# Side-chain changes in a minibinder against an Adhaeribacter DUF3945 protein

The starting design was a helical minibinder of 64 residues, modelled with its second and third helices against a DUF3945 domain-containing protein from Adhaeribacter. All structures and outcomes described here came from computational prediction, and none was measured in an experiment.

Target sequence (possibly one domain of the protein): MSFQIKDLPYSQFEQLGMSRKDVITMPAHELASLLEGRRTGLISLRIHLKEGMKPIEAQAKLSLTRNPDNTLSLGVHPILARPVNNIEANEEQWNKLLKGEAIVKNSKALNGSIEPHIHQLDKETNELLSARLSAIQIPNAIKDTVLSVDQKEQLKKGLPVEIVNKSTKEVNIVQIDLNEPRGYKITDANQFRQNPEVTMVKLEEPTLAVSSEKIKGVRR

Starting binder sequence: MDINADTIYQKLQEIIRELGRLSPESKAIVKIMQAFLENGGSSDEEYQKEVLEVLKEIVKEIKQ

Folding the sequences together gives this model.
């Protein structure tokens, strides 16, 4: 998704204390994130509520959404005092969310249907992020490694998946991560494990029995 | 917790339920005001009351 600078809702930014100049001169990575339909990092805001009143100072992430009339609306995501369990997560699920892990839970979509959603806490704002699982697109390959059907299914369950680059032998862990612009994060397997006694994992390249025998496509 | 904190929390929950009826500009400002108040706001009680009064004016605007 890509937005254009000329279409930015400058009047809405003004309400948050950001002039047109402030918007177009924000750090390039923040502006790029915004224009690509992602959230910015935390930005400091000064909100003038009334003349003669001291402004509110806050930090928030910003985002854009497209309205039905093709104009853009500014979304604001301030730092919240505490996360709120508004999805009726059970104790185990909630504890996972508080640790920053993603969970998959059947929840009501905007159209009223019950379908799986992935949920994850934004630890910078304490906001509970949600996305319909059907809206998550899993790429066919990550770091030049084709994902098997089983690996894609594990990712959709919110589980970490190990990938091994056959050329470099590099081992990485992939997880869905709603805080990442691309929707997933990649962690070096050694860093991810952190615990030397974990294991005795068969780190040899699996003979072709573990995945599709050829690299040209993952089936299963 | 003082009596104003419980009242503020209840008022904020009411506003959350009504957010969809606000203009985009008002929605953004209300979300920031909500977060400010939930984070304890300011030790300046007079300023805290001013912020709450603006919030009440916005809520009143919704109900009209």
């Amino acid at each position: 998704m890509s937005f254009q600078i000329k279409d930015l809702p400058y009047s809405q930014f003004e309400q948050l204390g950001m002039s047109r100049k402030d918007v177009i001169t924000m750090p390039a990575h923040e502006l790029a994130s915004l224009l690509e339909g992602r959230r910015t990092g935390l930005i400091s805001l000064r909100i003038h509520l009334k003349e003669g009143m001291k402004p509110i100072e806050a930090q928030a992430k910003l985002s854009l959404t497209r309205n039905p009339d093709n104009t853009l609306s500014l979304g604001v995501h301030p730092i919240l005092a505490r996360p709120v369990n508004n999805i009726e997560a059970n104790e185990e699920q909630w504890n996972k969310l508080l640790k920053g892990e993603a969970i998959v839970k059947n929840s009501k979509a905007l159209n009223g249907s019950i379908e799986p959603h992935i949920h994850q806490l934004d630890k910078e704002t304490n906001e509970l992020l949600s996305a319909r699982l059907s809206a998550i697109q899993i790429p066919n390959a990550i770091k030049d490694t084709v994902l098997s059907v089983d690996q894609k299914e594990q990712l959709k369950k919110g589980l970490p998946v190990e990938i091994v680059n056959k050329s470099t032998k590099e081992v990485n862990i992939v997880q869905i991560d709603l805080n990442e612009p691309r929707g997933y994060k990649i962690t070096d397997a050694n860093q991810f494990r952190q615990n030397p006694e974990v294991t005795m994992v068969k780190l040899e390249e699996p003979t072709l029995a573990v995945s599709s025998e050829k690299i040209k496509g993952v089936r299963r | 917790m003082d009596i104003n904190a419980d009242t503020i929390y209840q008022k904020l929950q009411e506003i959350i339920r009504e957010l969809g009826r606000l203009s985009p500009e008002s929605k953004a400002i209300v979300k920031i005001m909500q977060a400010f108040l939930e984070n304890g706001g300011s030790s300046d009680e007079e300023y805290q009351k001013e912020v709450l009064e603006v919030l009440k004016e916005i809520v009143k605007e919704i109900k009209q």

Binder helix 2 lay across a largely hydrophobic surface that included target I47, L49, I56, V76 and P78, while helix 3 met the target loop around M53. Each candidate carried one change to the template, meaning the best design up to that point.

## Y9D

Binder Y9, in helix 1, had no steady contact with the target. Replacing it with aspartate was predicted to leave the stability of the complex about the same. D9 made no steady contact either, which probably explains the indifference, and Y9 was retained.

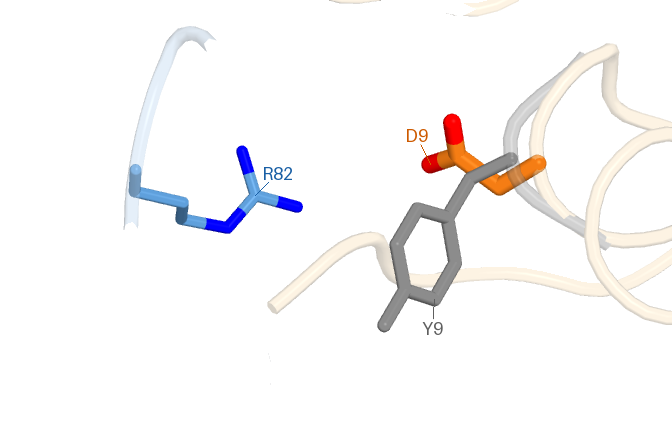
Y9D near target R82, with the old side chain gray, the new one orange and target residues blue, as in all close-ups. In every panel, a dashed line is a polar contact in that particular model; the text counts only contacts that most of the models share.

## I32V

Binder I32, in helix 2, rested against target I47 and V76. Shortening it to valine had no appreciable effect on predicted stability. V32 reached both residues, so one methyl group appeared dispensable. The template kept isoleucine.

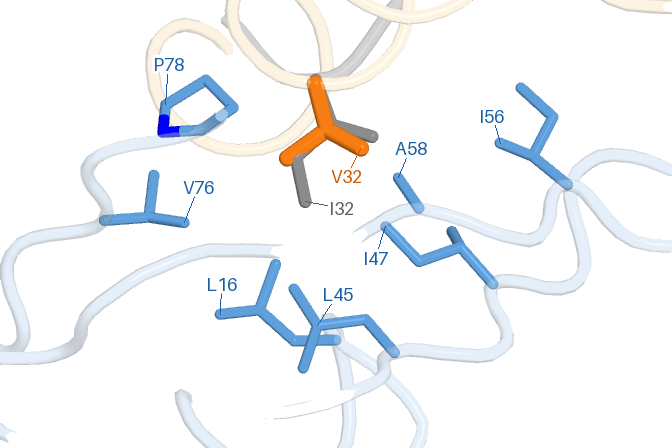
I32V among target L45, I47, V76, P78 and their neighbours.

## I32K

The same isoleucine, with its hydrophobic partners I47 and V76 on the target, was next changed to lysine. This was predicted to destabilize the complex severely, and the candidate was discarded. No reliable binding pose emerged, plausibly because a charged amine is costly to bury among nonpolar side chains.

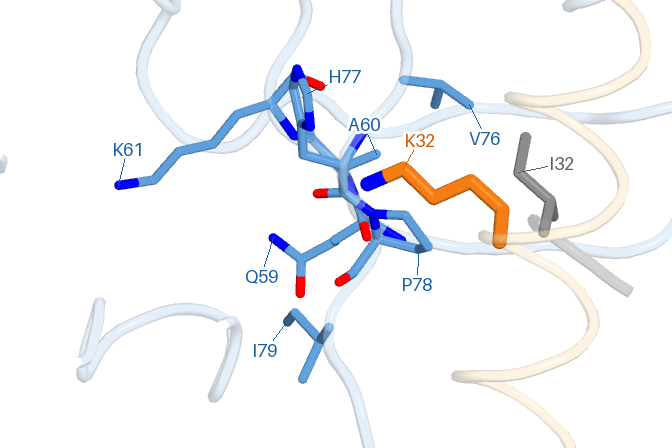
I32K laid onto the template's pose, near target A60, V76, H77 and P78.

## A28P

Binder A28, in helix 2, touched only target V76 before it was changed to proline. The change was predicted to stabilize the complex and entered the template. P28 contacted target L16 and L74 as well as V76. Binder I32 also gained target P78 and binder N39 gained L80, while binder E25 drew away from Q12 and Q15. Proline often strains a helix, but here its compact ring seemed to fill a hydrophobic recess better than alanine.

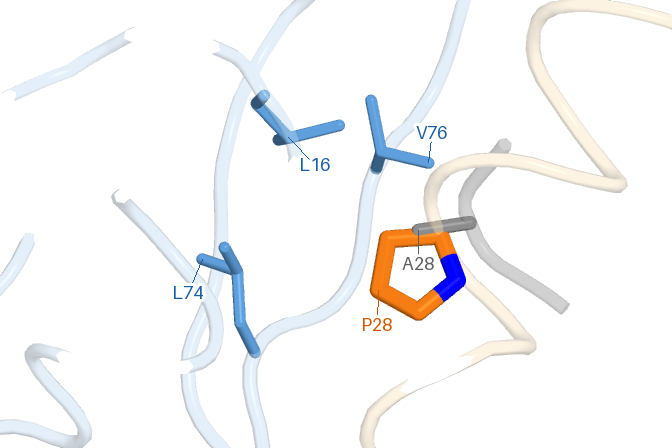
A28P beside target L16, L74 and V76.

## N39I

In helix 2, binder N39 hydrogen-bonded to the backbone of target I79 and A81 and lay against L80 and A81. Isoleucine in its place was predicted to stabilize the complex, and was carried forward. I39 lost the hydrogen bonds and retained only the A81 contact. Packing shifted elsewhere: binder I32 traded target A58 for L45, binder M33 traded L49 for I56, and binder I29 left L49. The benefit may have come from this resettling, or from no longer having to strip water from an amide.

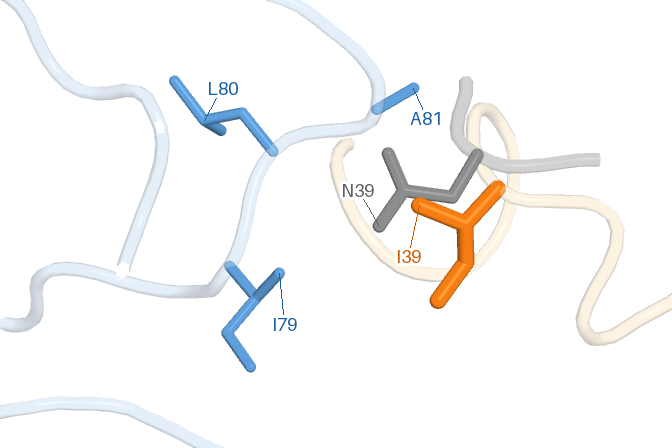
N39I beside target I79, L80 and A81.

## P28M

Binder P28, seated against target L16, L74 and V76, was exchanged for methionine. The longer residue was predicted to destabilize the complex, so proline stayed. M28 kept all three partners and added target Q12, but binder K31 lost its hydrogen bond to the V76 backbone, and binder I32 and M33 lost target L45 and I56, respectively. The extra bulk may have nudged helix 2 out of position.

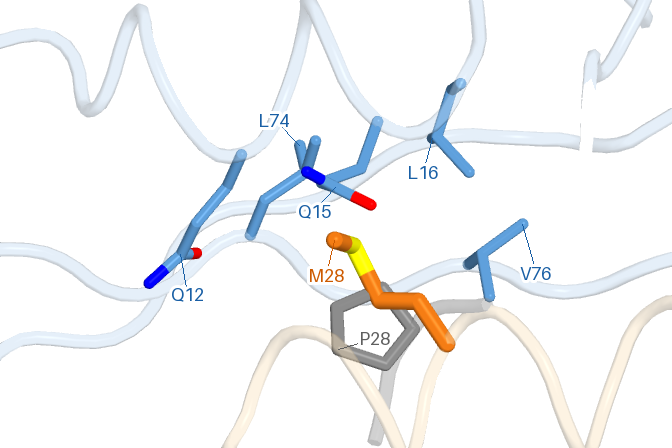
P28M with target Q12, Q15, L16, L74 and V76.

## Y47F

Binder Y47, in helix 3, lay against target M53 and K54 and hydrogen-bonded to the backbone of K54, P55 and I56. Removing its hydroxyl by a change to phenylalanine was predicted to destabilize the complex, and the candidate was set aside. F47 contacted M53, K54 and I56 but formed none of those bonds, suggesting that the hydroxyl helped anchor the target loop.

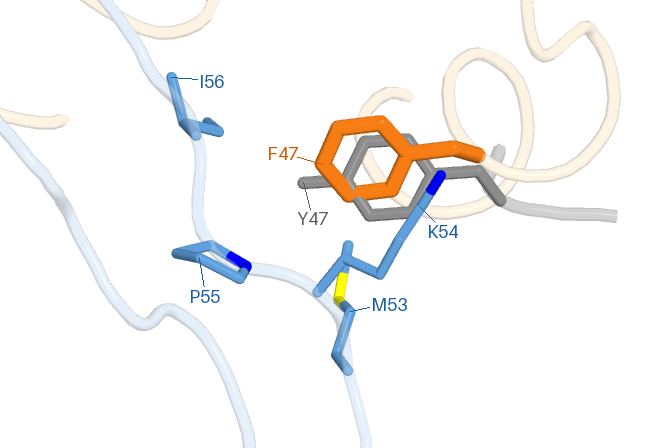
Y47F against target M53, K54, P55 and I56.

## Y47T

Threonine was then tried in place of the same tyrosine, which spanned target M53 to I56. A large destabilization of the complex was predicted, and Y47 remained. T47 only grazed M53. Although threonine has a hydroxyl, it was apparently too short to reach the backbone, and it also gave up the ring packing that phenylalanine had preserved.

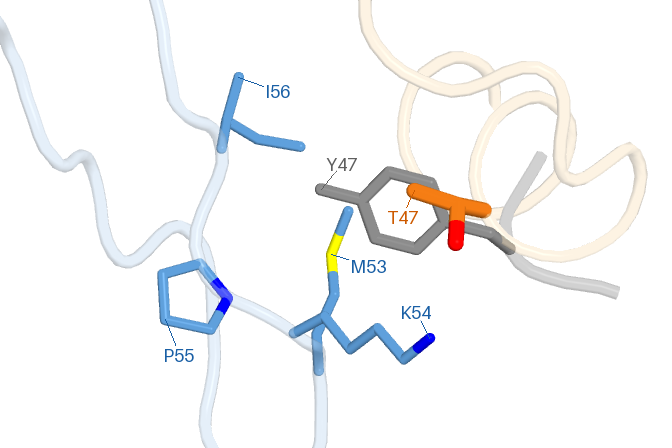
Y47T with target M53, K54, P55 and I56.

## E25M

Binder E25, early in helix 2, only brushed target Q12 and Q15. With methionine there, the complex was predicted to be about as stable as before, and the change was not adopted. M25 leaned on Q12 and hydrogen-bonded to it through its own backbone, but these contacts at the polar rim seemed to add little.

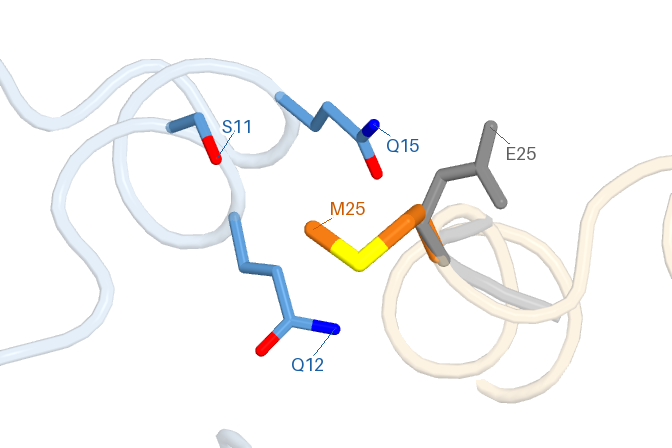
E25M near target S11, Q12 and Q15.

## E50Q

Binder E50, in helix 3, rested on target M53. Its neutral counterpart, glutamine, was predicted to destabilize the complex and was not kept. Q50 still touched M53, so the local contacts did not explain the result. Farther away, binder K31 and I32 lost target P78, and I32 also lost L45. The negative charge may have suited a loop bearing target K50 and K54, although no salt bridge was seen.

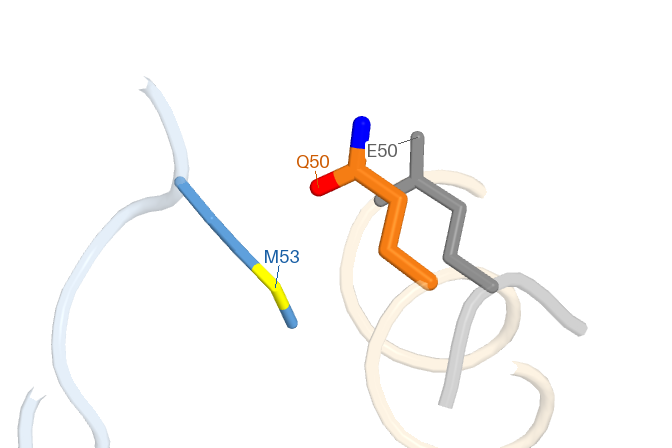
E50Q beside target M53, with the old binder laid onto the new pose.

## V54F

Binder V54, in helix 3, contacted target L49, K50 and M53. Enlarging it to phenylalanine was predicted to neither stabilize nor destabilize the complex appreciably. F54 kept L49 and K50 but lost M53. Helix 2 gained contacts with target Q12, Q15 and L16 and lost one with P78, so gains and losses may have cancelled. Valine was retained.

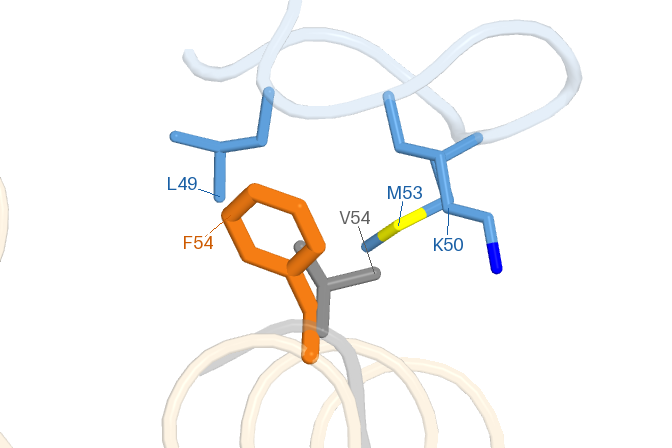
V54F against target L49, K50 and M53.

## D2S

Binder D2, in the N-terminal loop, had no lasting contact with the target. Serine left the predicted stability essentially unchanged. S2 likewise stayed clear of the interface, and the template was not altered.

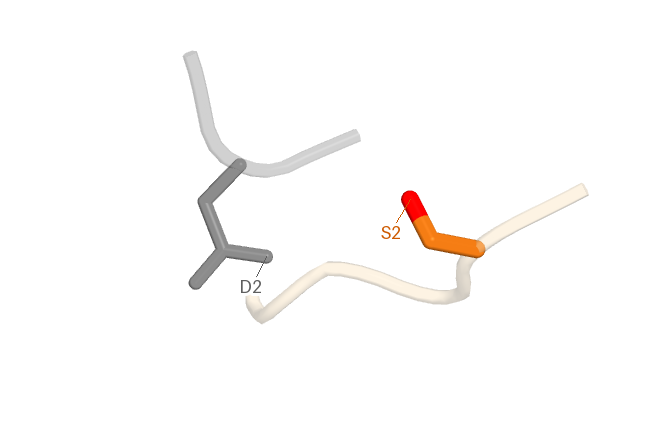
D2S, with the old binder laid onto the new pose and no target residue close enough to draw.

## V51L

Binder V51, in helix 3, touched target L49 and M53 and was lengthened to leucine. This candidate was predicted to stabilize the complex and became the template. The contacts offered no explanation: L51 touched only M53, binder Y47 lost its hydrogen bond to target P55, and binder V54 lost M53. Leucine favors helices more than valine does, which may have helped.

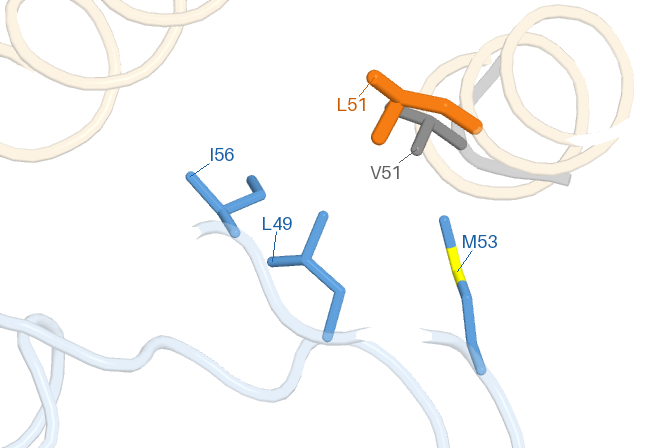
V51L with target L49, M53 and I56.

## L51Y

Binder L51, resting on target M53, was enlarged to tyrosine. Destabilization of the complex was predicted, so leucine stayed. Y51 reached more of the target, touching L49, M53 and I56, but binder K31 lost its packing against target V76. The bulky, polar-tipped ring may have fitted this space less comfortably than leucine.

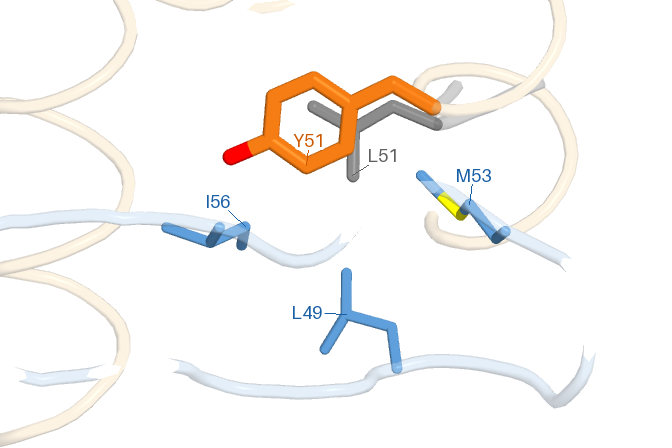
L51Y with target L49, M53 and I56.

## I32V in the updated template

Binder I32 by now contacted target L45, I47, V76 and P78, and valine was tried again. Predicted stability once more held about level. V32 kept only I47 and V76, suggesting that these were the position's main partners. Isoleucine remained.

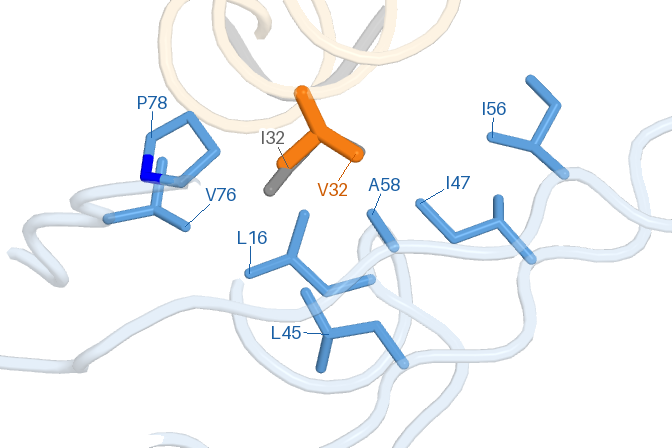
I32V in the updated template, among target L45, I47, V76 and P78.

## S26L

Binder S26, in helix 2, made only glancing contact with target Q15. A change to leucine was predicted to be neutral for the complex and was not carried forward. L26 skimmed Q15 just as lightly, apparently finding no hydrophobic surface to cover.

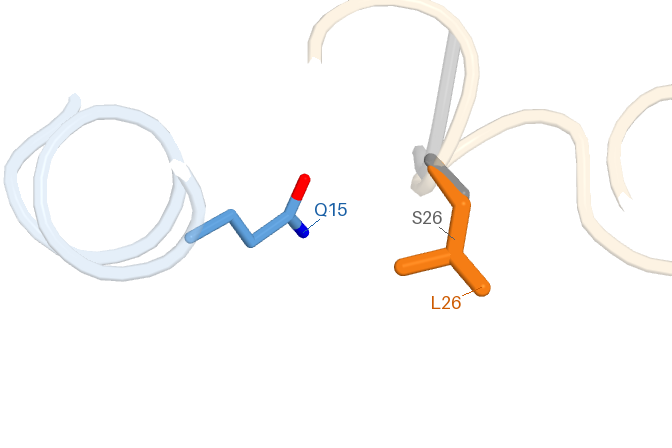
S26L near target Q15.

## The final design and the target's preferences

The best design combined A28P, N39I and V51L. Together they were predicted to stabilize the complex greatly relative to the start, and the interface was modelled with confidence.

Final binder sequence: MDINADTIYQKLQEIIRELGRLSPESKPIVKIMQAFLEIGGSSDEEYQKELLEVLKEIVKEIKQ

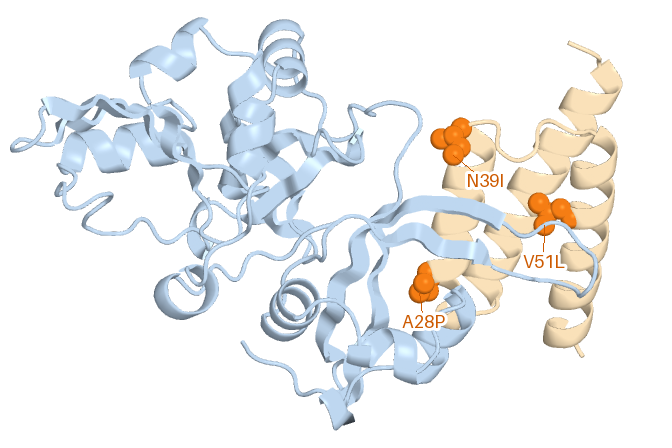
The final complex, with the target pale blue, the binder pale orange and side chains that differ from the start as orange spheres.

On binder helix 2, the predictions favored compact nonpolar side chains. Position 32 accepted isoleucine or valine against target I47 and V76. Position 28, beside V76, did best with proline, and position 39, beside target A81, preferred isoleucine to asparagine. Binder I29, M33, A35 and F36 completed this face, and K31 hydrogen-bonded to the V76 backbone, although none of these was varied.

On helix 3, the predictions favored tyrosine at position 47, with a ring to pack on target M53 and K54 and a hydroxyl to reach the loop backbone. Glutamate at 50 and leucine at 51 were preferred beside M53, while position 54 tolerated valine or phenylalanine. The changes tried at binder positions 2, 9, 25 and 26 made little difference.

The predictions argued against burying a charge at binder position 32, removing the hydroxyl or ring at 47, neutralizing 50, and placing residues as large as methionine at 28 or tyrosine at 51. Those two larger residues touched more of the target yet were predicted to destabilize the complex, so fit appeared to matter more than reach.